Client: A phenylalanine sits on a helix in the site I'm interested in, on the cellobiose-specific phosphotransferase system component IIB from Clostridium.

The target is: MRIVICCSQGMSSSIFVRALRKEIKEENLKYTVASIGIFELSKYIDKVDVVLLAPQVKYAFKDISQISKTYSVPTILINEGDYGIMNVKKVLKYIKNEHNLK

My starting nanobody is: EVKLVESGGGLVQPGGSLRLSCAASGRLSSNSAMGWYRQTPGKQRDLVAGIFSSGYTEYGDSVKGRFTISRDNTKNTVYLQMNSLKPEDTAVYYCAANDYSSTPYRSADYWGQGTQVTVSS

Predicted starting complex, target first:
Amino acid sequence: MRIVICCSQGMSSSIFVRALRKEIKEENLKYTVASIGIFELSKYIDKVDVVLLAPQVKYAFKDISQISKTYSVPTILINEGDYGIMNVKKVLKYIKNEHNLK
Amino acid sequence: EVKLVESGGGLVQPGGSLRLSCAASGRLSSNSAMGWYRQTPGKQRDLVAGIFSSGYTEYGDSVKGRFTISRDNTKNTVYLQMNSLKPEDTAVYYCAANDYSSTPYRSADYWGQGTQVTVSS
């Protein structure tokens, strides 16, 4: 599974991404995660299985969801609380649920 | 098939202003984004400002509060108002467009040729 997380330009989601990758490895999942700006999505949208939105870009949810829907890719907005405490187990549960709805 | 034409670059003193324009020839879908990137020699292009057709915007941290992006969807034209310019803003500025066409489910990226902005005393 190929996952991309969209964040605002000039803000880093690297701490969250490191925590998510660590949890993926601990659960022995074959998932990859990339962090991108929302204006880089064109490079990835046809190659990914799930789009995550960081809370900093929550007001772009409608725009990103319209794009991802065209490519049959689900978009998940990460809750501000879960992002702030790095609740990566909960985020992974949502990702698995969206993937398993196939 | 889409061509981006930039204008408005030039030489300006610190504290000055410039307005960049970029017109797209051809059609962009309703699922499109336009924006401005800048590049100094030896570095990667950095996002300066981006705008979706909906009007949602984002800015690079170094330009927030000084630059304003706007878009005229009827003309497929994007503008960058650059105020309170600093020597650090000196770069080649590139217009870009991301078009998310549903047929054949491919995105397309377009780039302008770039316009030089130089901020020096």
């Amino acid at each position: 599974m190929r996952i991309v997380i969209c964040c605002s330009q000039g803000m880093s989601s690297s701490i969250f991404v490191r925590a998510l990758r660590k949890e993926i490895k601990e659960e022995n999942l074959k998932y990859t995660v990339a962090s991108i700006g929302i204006f880089e999505l064109s490079k990835y949208i046809d190659k990914v299985d799930v789009v995550l939105l960081a809370p900093q870009v929550k007001y772009a949810f409608k725009d990103i969801s319209q794009i991802s829907k065209t490519y049959s890719v689900p978009t998940i907005l990460i809750n501000e609380g879960d992002y702030g405490i790095m609740n990566v187990k909960k985020v992974l549960k949502y990702i698995k649920n969206e993937h398993n709805l196939k | 098939e889409v061509k981006l034409v930039e204008s408005g670059g030039g030489l300006v003193q610190p504290g000055g202003s410039l307005r960049l324009s970029c017109a797209a020839s051809g059609r962009l879908s309703s699922n499109s984004a336009m924006g401005w990137y800048r590049q100094t020699p030896g570095k990667q292009r950095d996002l300066v400002a981006g705008i979706f057709s909906s009007g949602y915007t984002e800015y690079g941290d170094s330009v927030k509060g000084r630059f304003t992006i706007s878009r005229d969807n009827t003309k497929n034209t994007v503008y960058l108002q650059m105020n309170s310019l600093k020597p650090e803003d000196t770069a080649v500025y590139y217009c870009a467009a991301n078009d998310y066409s549903s047929t054949p489910y491919r995105s397309a990226d377009y780039w302008g040729q770039g316009t030089q902005v130089t901020v020096s005393s």

Consultant: That is target Phe39, numbering each chain sequentially. Binder Ala33, Phe52 and Glu58 surround it, while the CDR3 loop meets target Ser42 and Tyr71. No experiment backs these structures or outcomes; all are predictions. Each round modifies the best design so far, the parent sequence.

Client: Does N98F reduce the binder's affinity?

Consultant: Yes, it reduces predicted affinity. In CDR3, Asn98 hydrogen-bonds to target Ser42. Phenylalanine cannot, and leans on target Phe39 instead, apparently a poor trade here. Binder Glu58 also loses its bond to target Gln9's backbone.

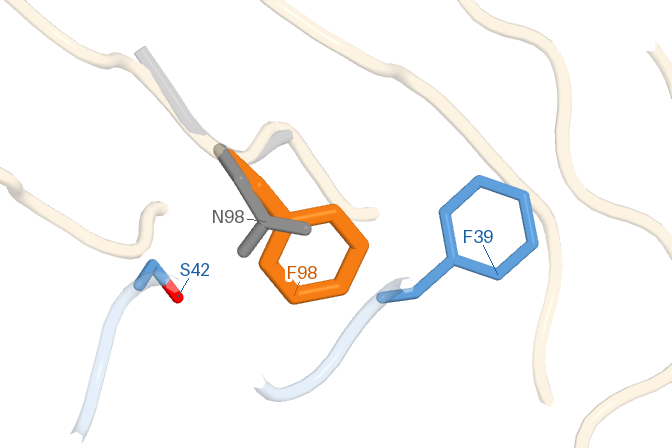
N98F beside target Phe39 and Ser42, with the old side chain gray, the new one orange and target residues blue. Only one of the repeated predictions is pictured each time, with dashes for its possible hydrogen bonds; a bond that most other predictions lack is treated as absent in the text.

Client: How do S54E, Y56N and Y59L together affect recognition?

Consultant: Predicted recognition suffers badly. In the parent's CDR2, Ser54 bonds to target Asp63, Tyr56 lies against target Ile38, Tyr59 and Ala60, and binder Tyr59 grazes target Gln9. The variant cannot be placed reliably. Charge repulsion and lost aromatic packing are plausible causes, but inseparable here.

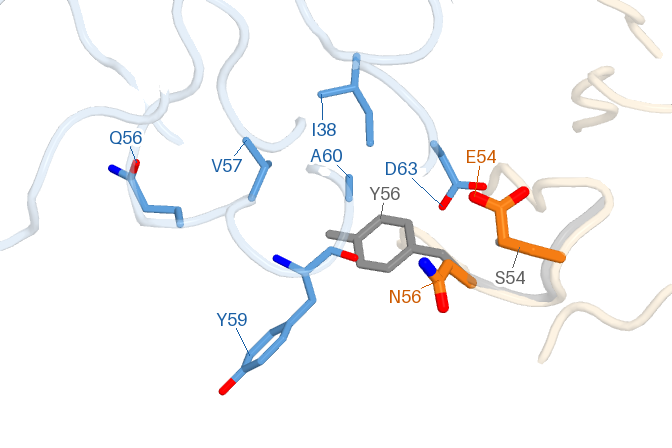
Y56N and S54E overlaid on the parent's pose, near target Ile38, Tyr59, Ala60 and Asp63.

Client: True or false: N98Y binds less tightly than the parent sequence.

Consultant: True, far less tightly in the prediction, with no dependable binding arrangement. Like phenylalanine, tyrosine puts a bulky ring where a small amide bonded to target Ser42. The contacts don't explain why it fares worse still.

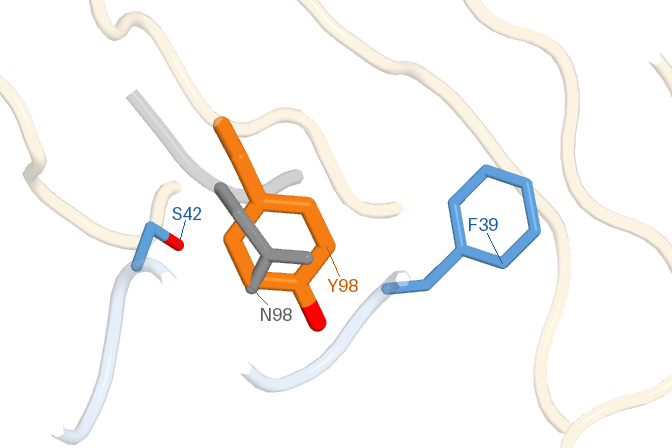
N98Y beside target Phe39 and Ser42.

Client: Do E58R, Y59R and Y100N strengthen the binder's hold?

Consultant: No, modelled binding gets much weaker, and placement becomes uncertain. Binder Glu58 touched target Ser8, Gln9, Ile38 and Phe39, while binder Tyr59 made little contact. Binder Tyr100 nestled among target Leu41, Ile45, Ile67 and Tyr71, bonding to target Ser42's backbone. Asparagine probably cannot cover that hydrophobic patch, though the arginines may share the blame.

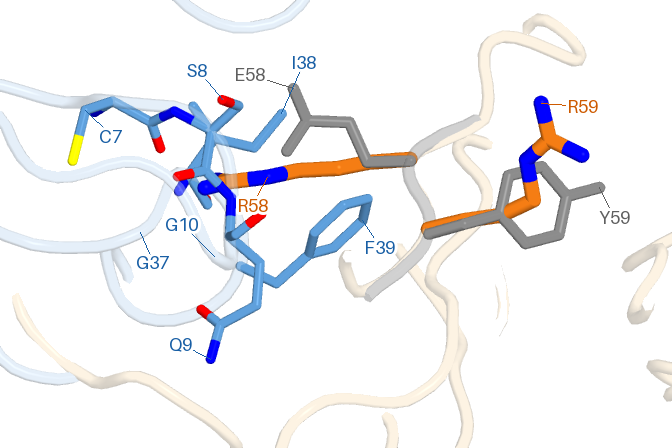
E58R and Y59R overlaid on the parent's pose, near target Ser8, Gln9, Ile38 and Phe39.

Client: Suppose someone swaps in N31M. Is that an upgrade?

Consultant: No, a large predicted downgrade. Asn31 in CDR1 rests on target Ile67. Methionine might seem a natural partner for isoleucine, yet no convincing complex emerges, and the reason is unclear.

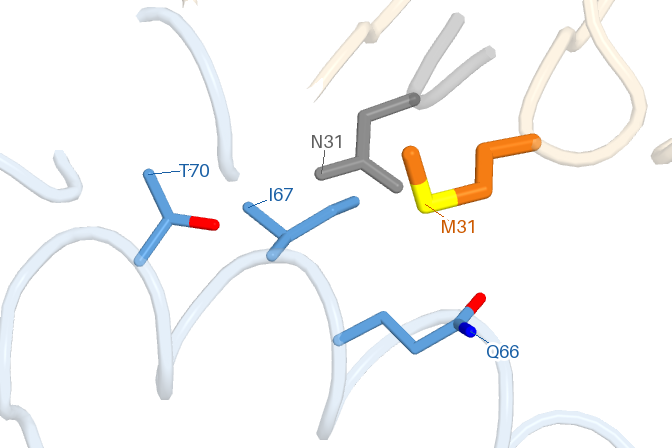
N31M beside target Gln66, Ile67 and Thr70.

Client: Does combining N98F, Y105R and D109R reduce affinity?

Consultant: No, it raises predicted affinity, and this becomes the parent sequence. In CDR3, Phe98 gives up asparagine's hydrogen bond and only brushes target Phe39 and Ser42. Where Tyr105 rested on target Thr70, Arg105 bonds to that residue's backbone and lies against target Tyr71. Arg109 trades aspartate's bond to target Ser42 for packing against it and target Lys43, despite the lysine's like charge. Binder Glu58 again loses its bond to target Gln9. Since N98F alone hurts, I infer that one or both arginines help, perhaps through their long reach.

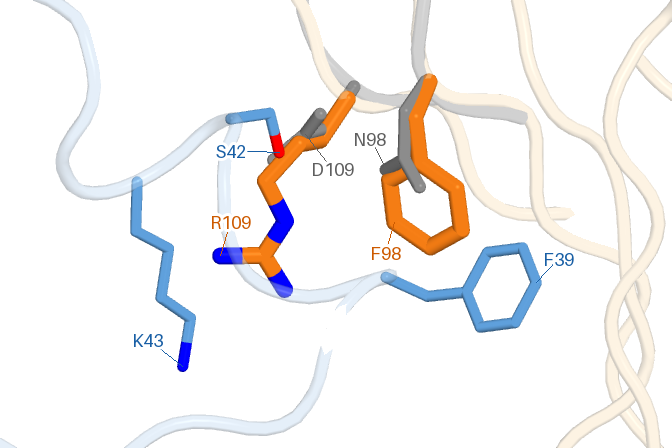
D109R and N98F beside target Phe39, Ser42 and Lys43.

Client: I wonder what I51T does to recognition.

Consultant: Predicted recognition looks essentially the same, so Ile51 stays. Either side chain at this CDR2 position only skims target Phe39.

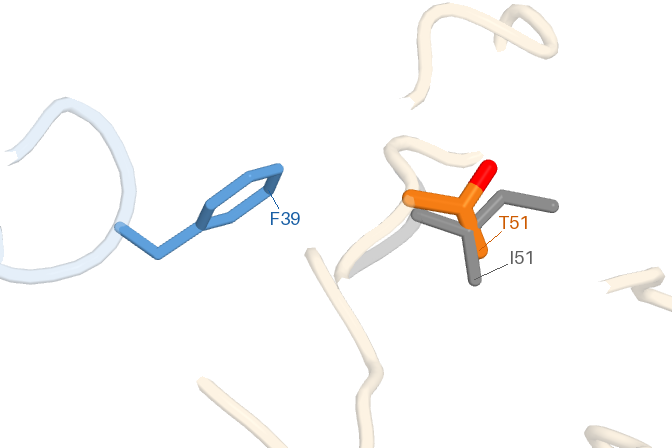
I51T beside target Phe39.

Client: True or false: I51W binds less tightly than the parent sequence.

Consultant: True, computed binding is far weaker, with no settled orientation. Ile51 has little contact with target Phe39 to lose, so I suspect tryptophan's bulk distorts the binder's own loop.

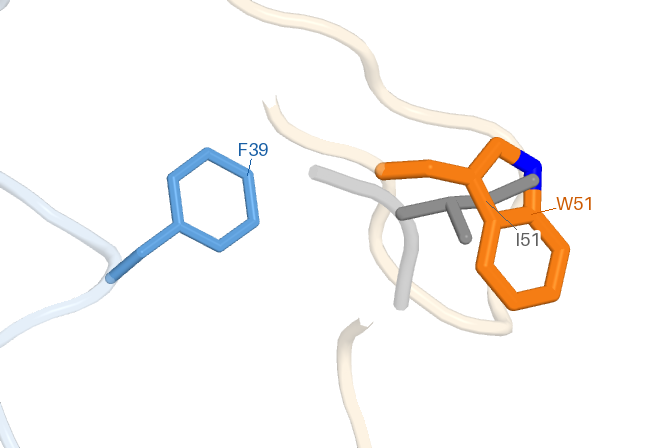
I51W beside target Phe39.

Client: Does R106F strengthen the hold?

Consultant: No, predicted binding gets much weaker. In CDR3, Arg106's backbone bonded to target Tyr71, whereas Phe106 just grazes target Ser42. The binder shifts, gaining contacts with target Gly37, Ile38 and Val57 but losing others with target Leu41, Tyr59 and Ile67. Arginine may help set the loop's position.

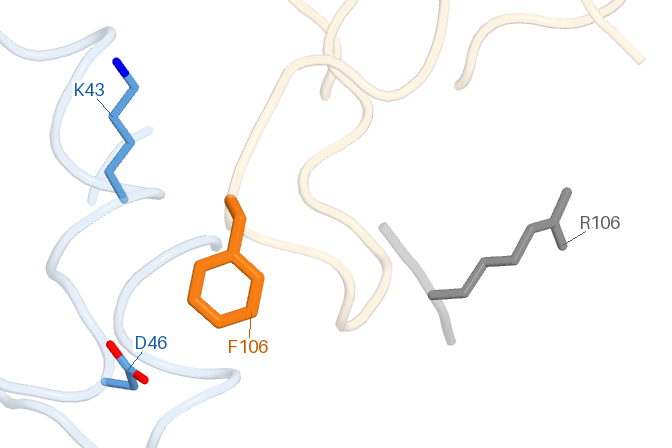
R106F near target Lys43 and Asp46, with the parent overlaid on the variant's pose.

Client: Would swapping in S107A be an upgrade?

Consultant: Yes, a predicted upgrade, and it joins the parent sequence. This CDR3 residue loses its hydroxyl's bond to target Ser42's backbone, but keeps its packing there and its own backbone bond to target Tyr71. Binder Phe52 gains contact with target Ile67, while binder Arg105 loses its bond to target Thr70. A small nonpolar group may let the surfaces settle together better.

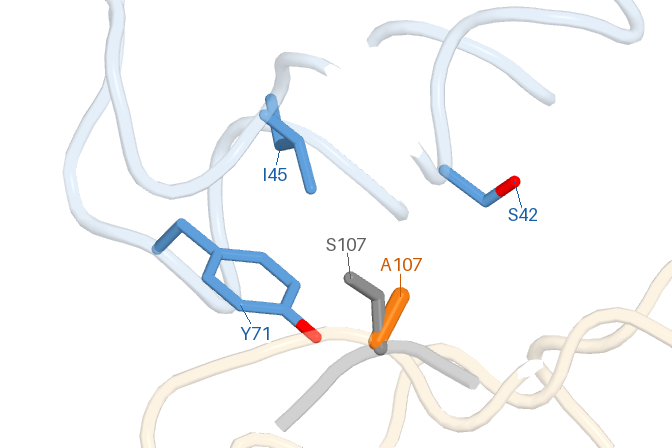
S107A beside target Ser42, Ile45 and Tyr71.

Client: Does T103G reduce affinity?

Consultant: No, it leaves predicted affinity about as is, and Thr103 stays. That CDR3 threonine has no consistent target contact, and glycine scarcely reaches target Thr70 and Tyr71. Binder Phe52 slips off target Ile67 without evident cost.

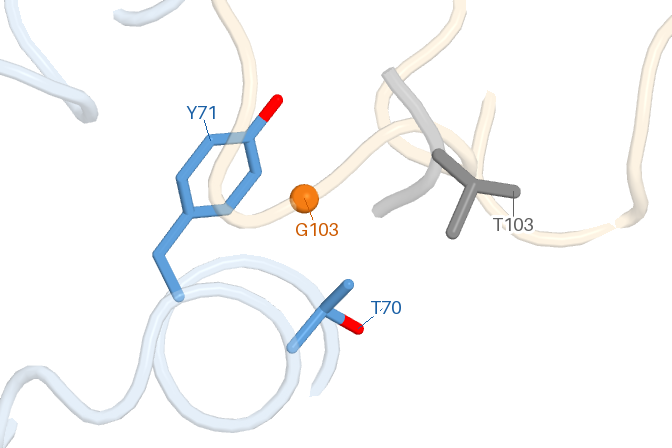
T103G near target Thr70 and Tyr71, with the parent overlaid on the variant's pose.

Client: Help me understand E58G's effect on recognition.

Consultant: Modelled recognition is essentially unchanged, and Glu58 stays. This CDR2 glutamate lies against target Ser8, Ile38 and Phe39, while glycine hardly touches the last of these. Binder Tyr37 also loses a bond to target Glu40. Those contacts seem to contribute little overall.

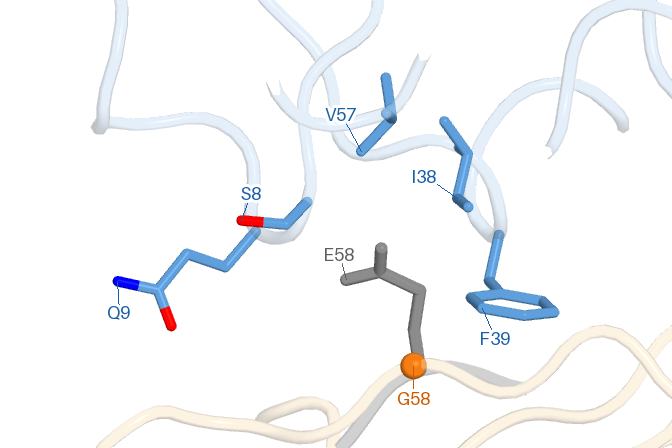
E58G beside target Ser8, Gln9, Ile38 and Phe39.

Client: True or false: A107L binds less tightly than the parent sequence.

Consultant: True, it is predicted to bind less tightly. Leucine extends from target Ser42 to Ile45 and Asp46, but the backbone bond to target Tyr71 goes. Binder Leu47 and Phe52 also part from target Phe39 and Ile67, respectively. The extra bulk may prop the interface open.

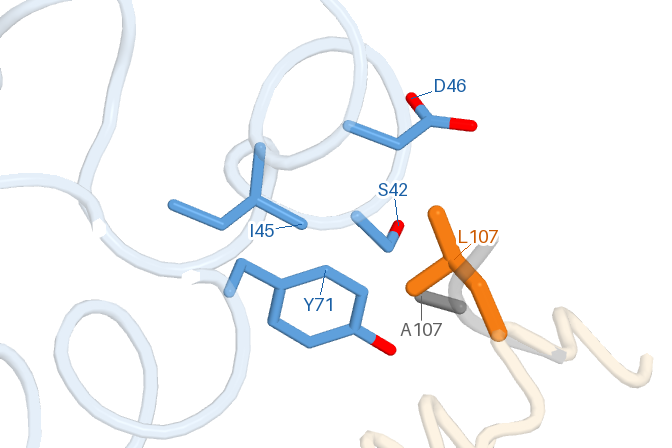
A107L beside target Ser42, Ile45, Asp46 and Tyr71.

Client: Does A107Y strengthen the hold?

Consultant: No, expected binding gets far weaker. Tyrosine still meets target Ser42 but loses the backbone bond to target Tyr71. Binder Asn31 and Phe52 come away from target Ile67, and Phe52 from target Ile64 too. This again suggests limited room.

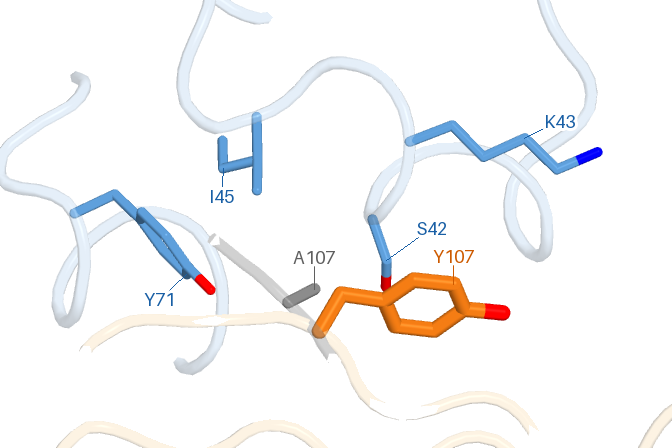
A107Y beside target Ser42, Lys43, Ile45 and Tyr71.

Client: Suppose S54G goes in. Is that an upgrade?

Consultant: Yes, a computed upgrade, carried into the parent sequence. Ser54's hydrogen bond to target Asp63 gives way to one from Gly54's backbone. Glycine's flexibility may let the CDR2 turn present its backbone amide to the carboxylate with less strain.

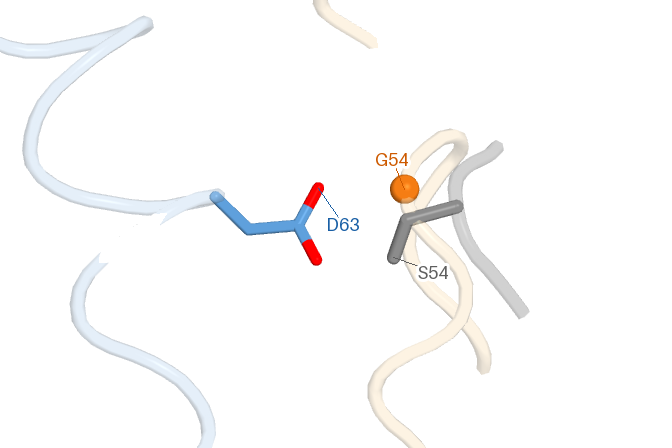
S54G beside target Asp63.

Client: What does I51F do to recognition?

Consultant: Predicted recognition suffers greatly. Ile51 only brushed target Phe39, yet the variant has no trustworthy placement. With threonine tolerated and both aromatics harmful, crowding within the binder is a reasonable inference.

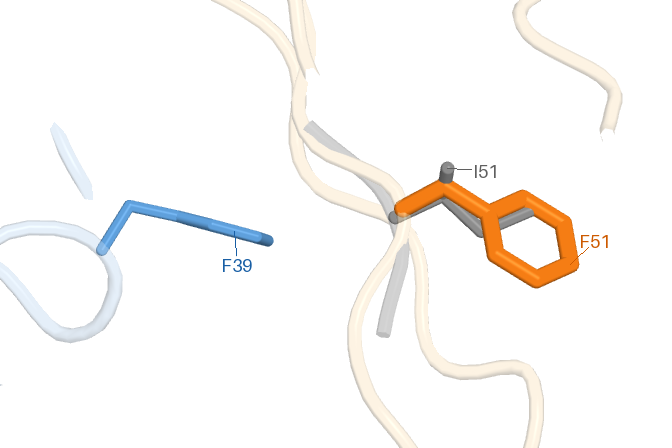
I51F overlaid on the parent's pose, near target Phe39.

Client: True or false: the G54S, R105G and R109D variant binds less tightly.

Consultant: True, far less tightly as modelled. Ser54 replaces glycine's backbone bond to target Asp63 with a side-chain bond. Binder position 105 switches its backbone bond from target Tyr71 to Asp46. Asp109 bonds to target Ser42, as Arg109 does in this parent, but lacks arginine's packing there and on target Lys43. Other contacts rearrange, including losses at target Ile67 and Thr70. Undoing S54G probably contributes, but no substitution is isolated.

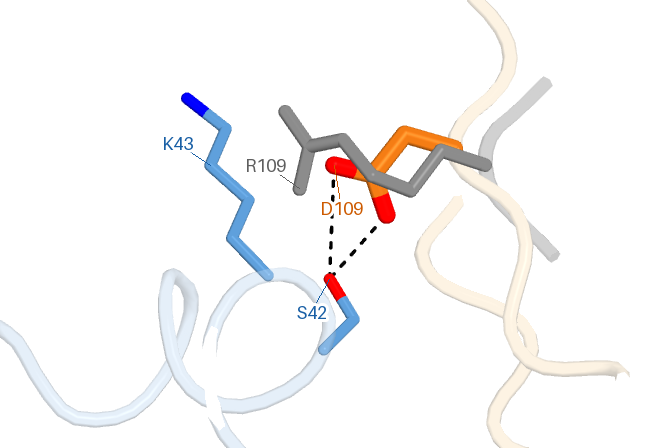
R109D beside target Ser42 and Lys43.

Client: Does G50Y strengthen the hold?

Consultant: No, predicted binding gets much weaker, with no credible docking. Gly50, at the start of CDR2, lightly touches target Phe39, so a tyrosine may occupy space that ring needs.

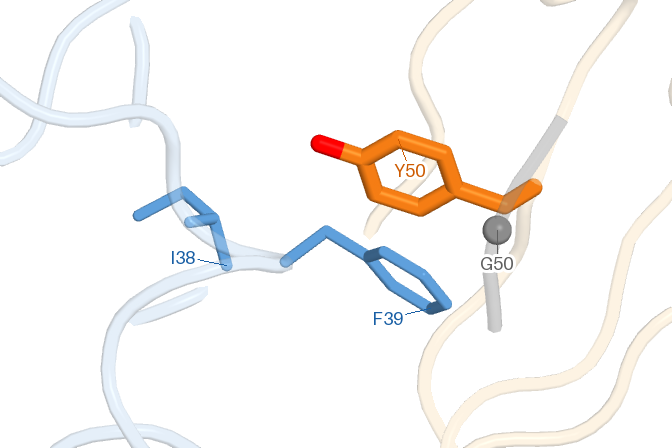
G50Y beside target Ile38 and Phe39.

Client: Which design comes out best overall?

Consultant: The one carrying S54G, N98F, Y105R, S107A and D109R. It is predicted to bind far better than the start, with a confidently modelled interface.

Its sequence is: EVKLVESGGGLVQPGGSLRLSCAASGRLSSNSAMGWYRQTPGKQRDLVAGIFSGGYTEYGDSVKGRFTISRDNTKNTVYLQMNSLKPEDTAVYYCAAFDYSSTPRRAARYWGQGTQVTVSS

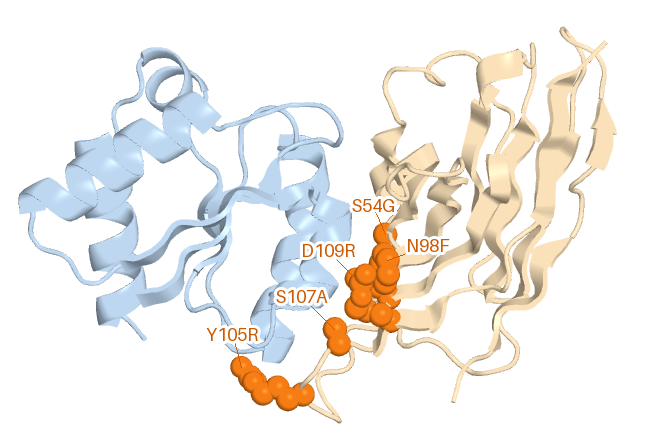
The final complex, with the target pale blue, the binder pale orange and side chains that differ from the start as orange spheres.

Client: What does this target want from a binder?

Consultant: The predictions favor aromatic cover for its hydrophobic patches: binder Phe52 over target Ile38, Phe39, Ile64 and Ile67, binder Tyr56 by target Tyr59 and Ala60, and binder Tyr100 among target Leu41, Ile45 and Tyr71. Their importance is inferred mainly from contacts, since none is substituted alone.

Around those rings, they favor small binder residues: Gly50 near target Phe39, Gly54 offering its backbone to target Asp63, and Ala107 against target Ser42. Binder Arg105 and Arg109 are favored in combination with Phe98, while positions 58 and 103 tolerate glycine.

They argue for keeping binder Asn31 and Arg106, and for avoiding bulk at 50 and 107, aromatics at 51, and an aromatic at 98 introduced on its own.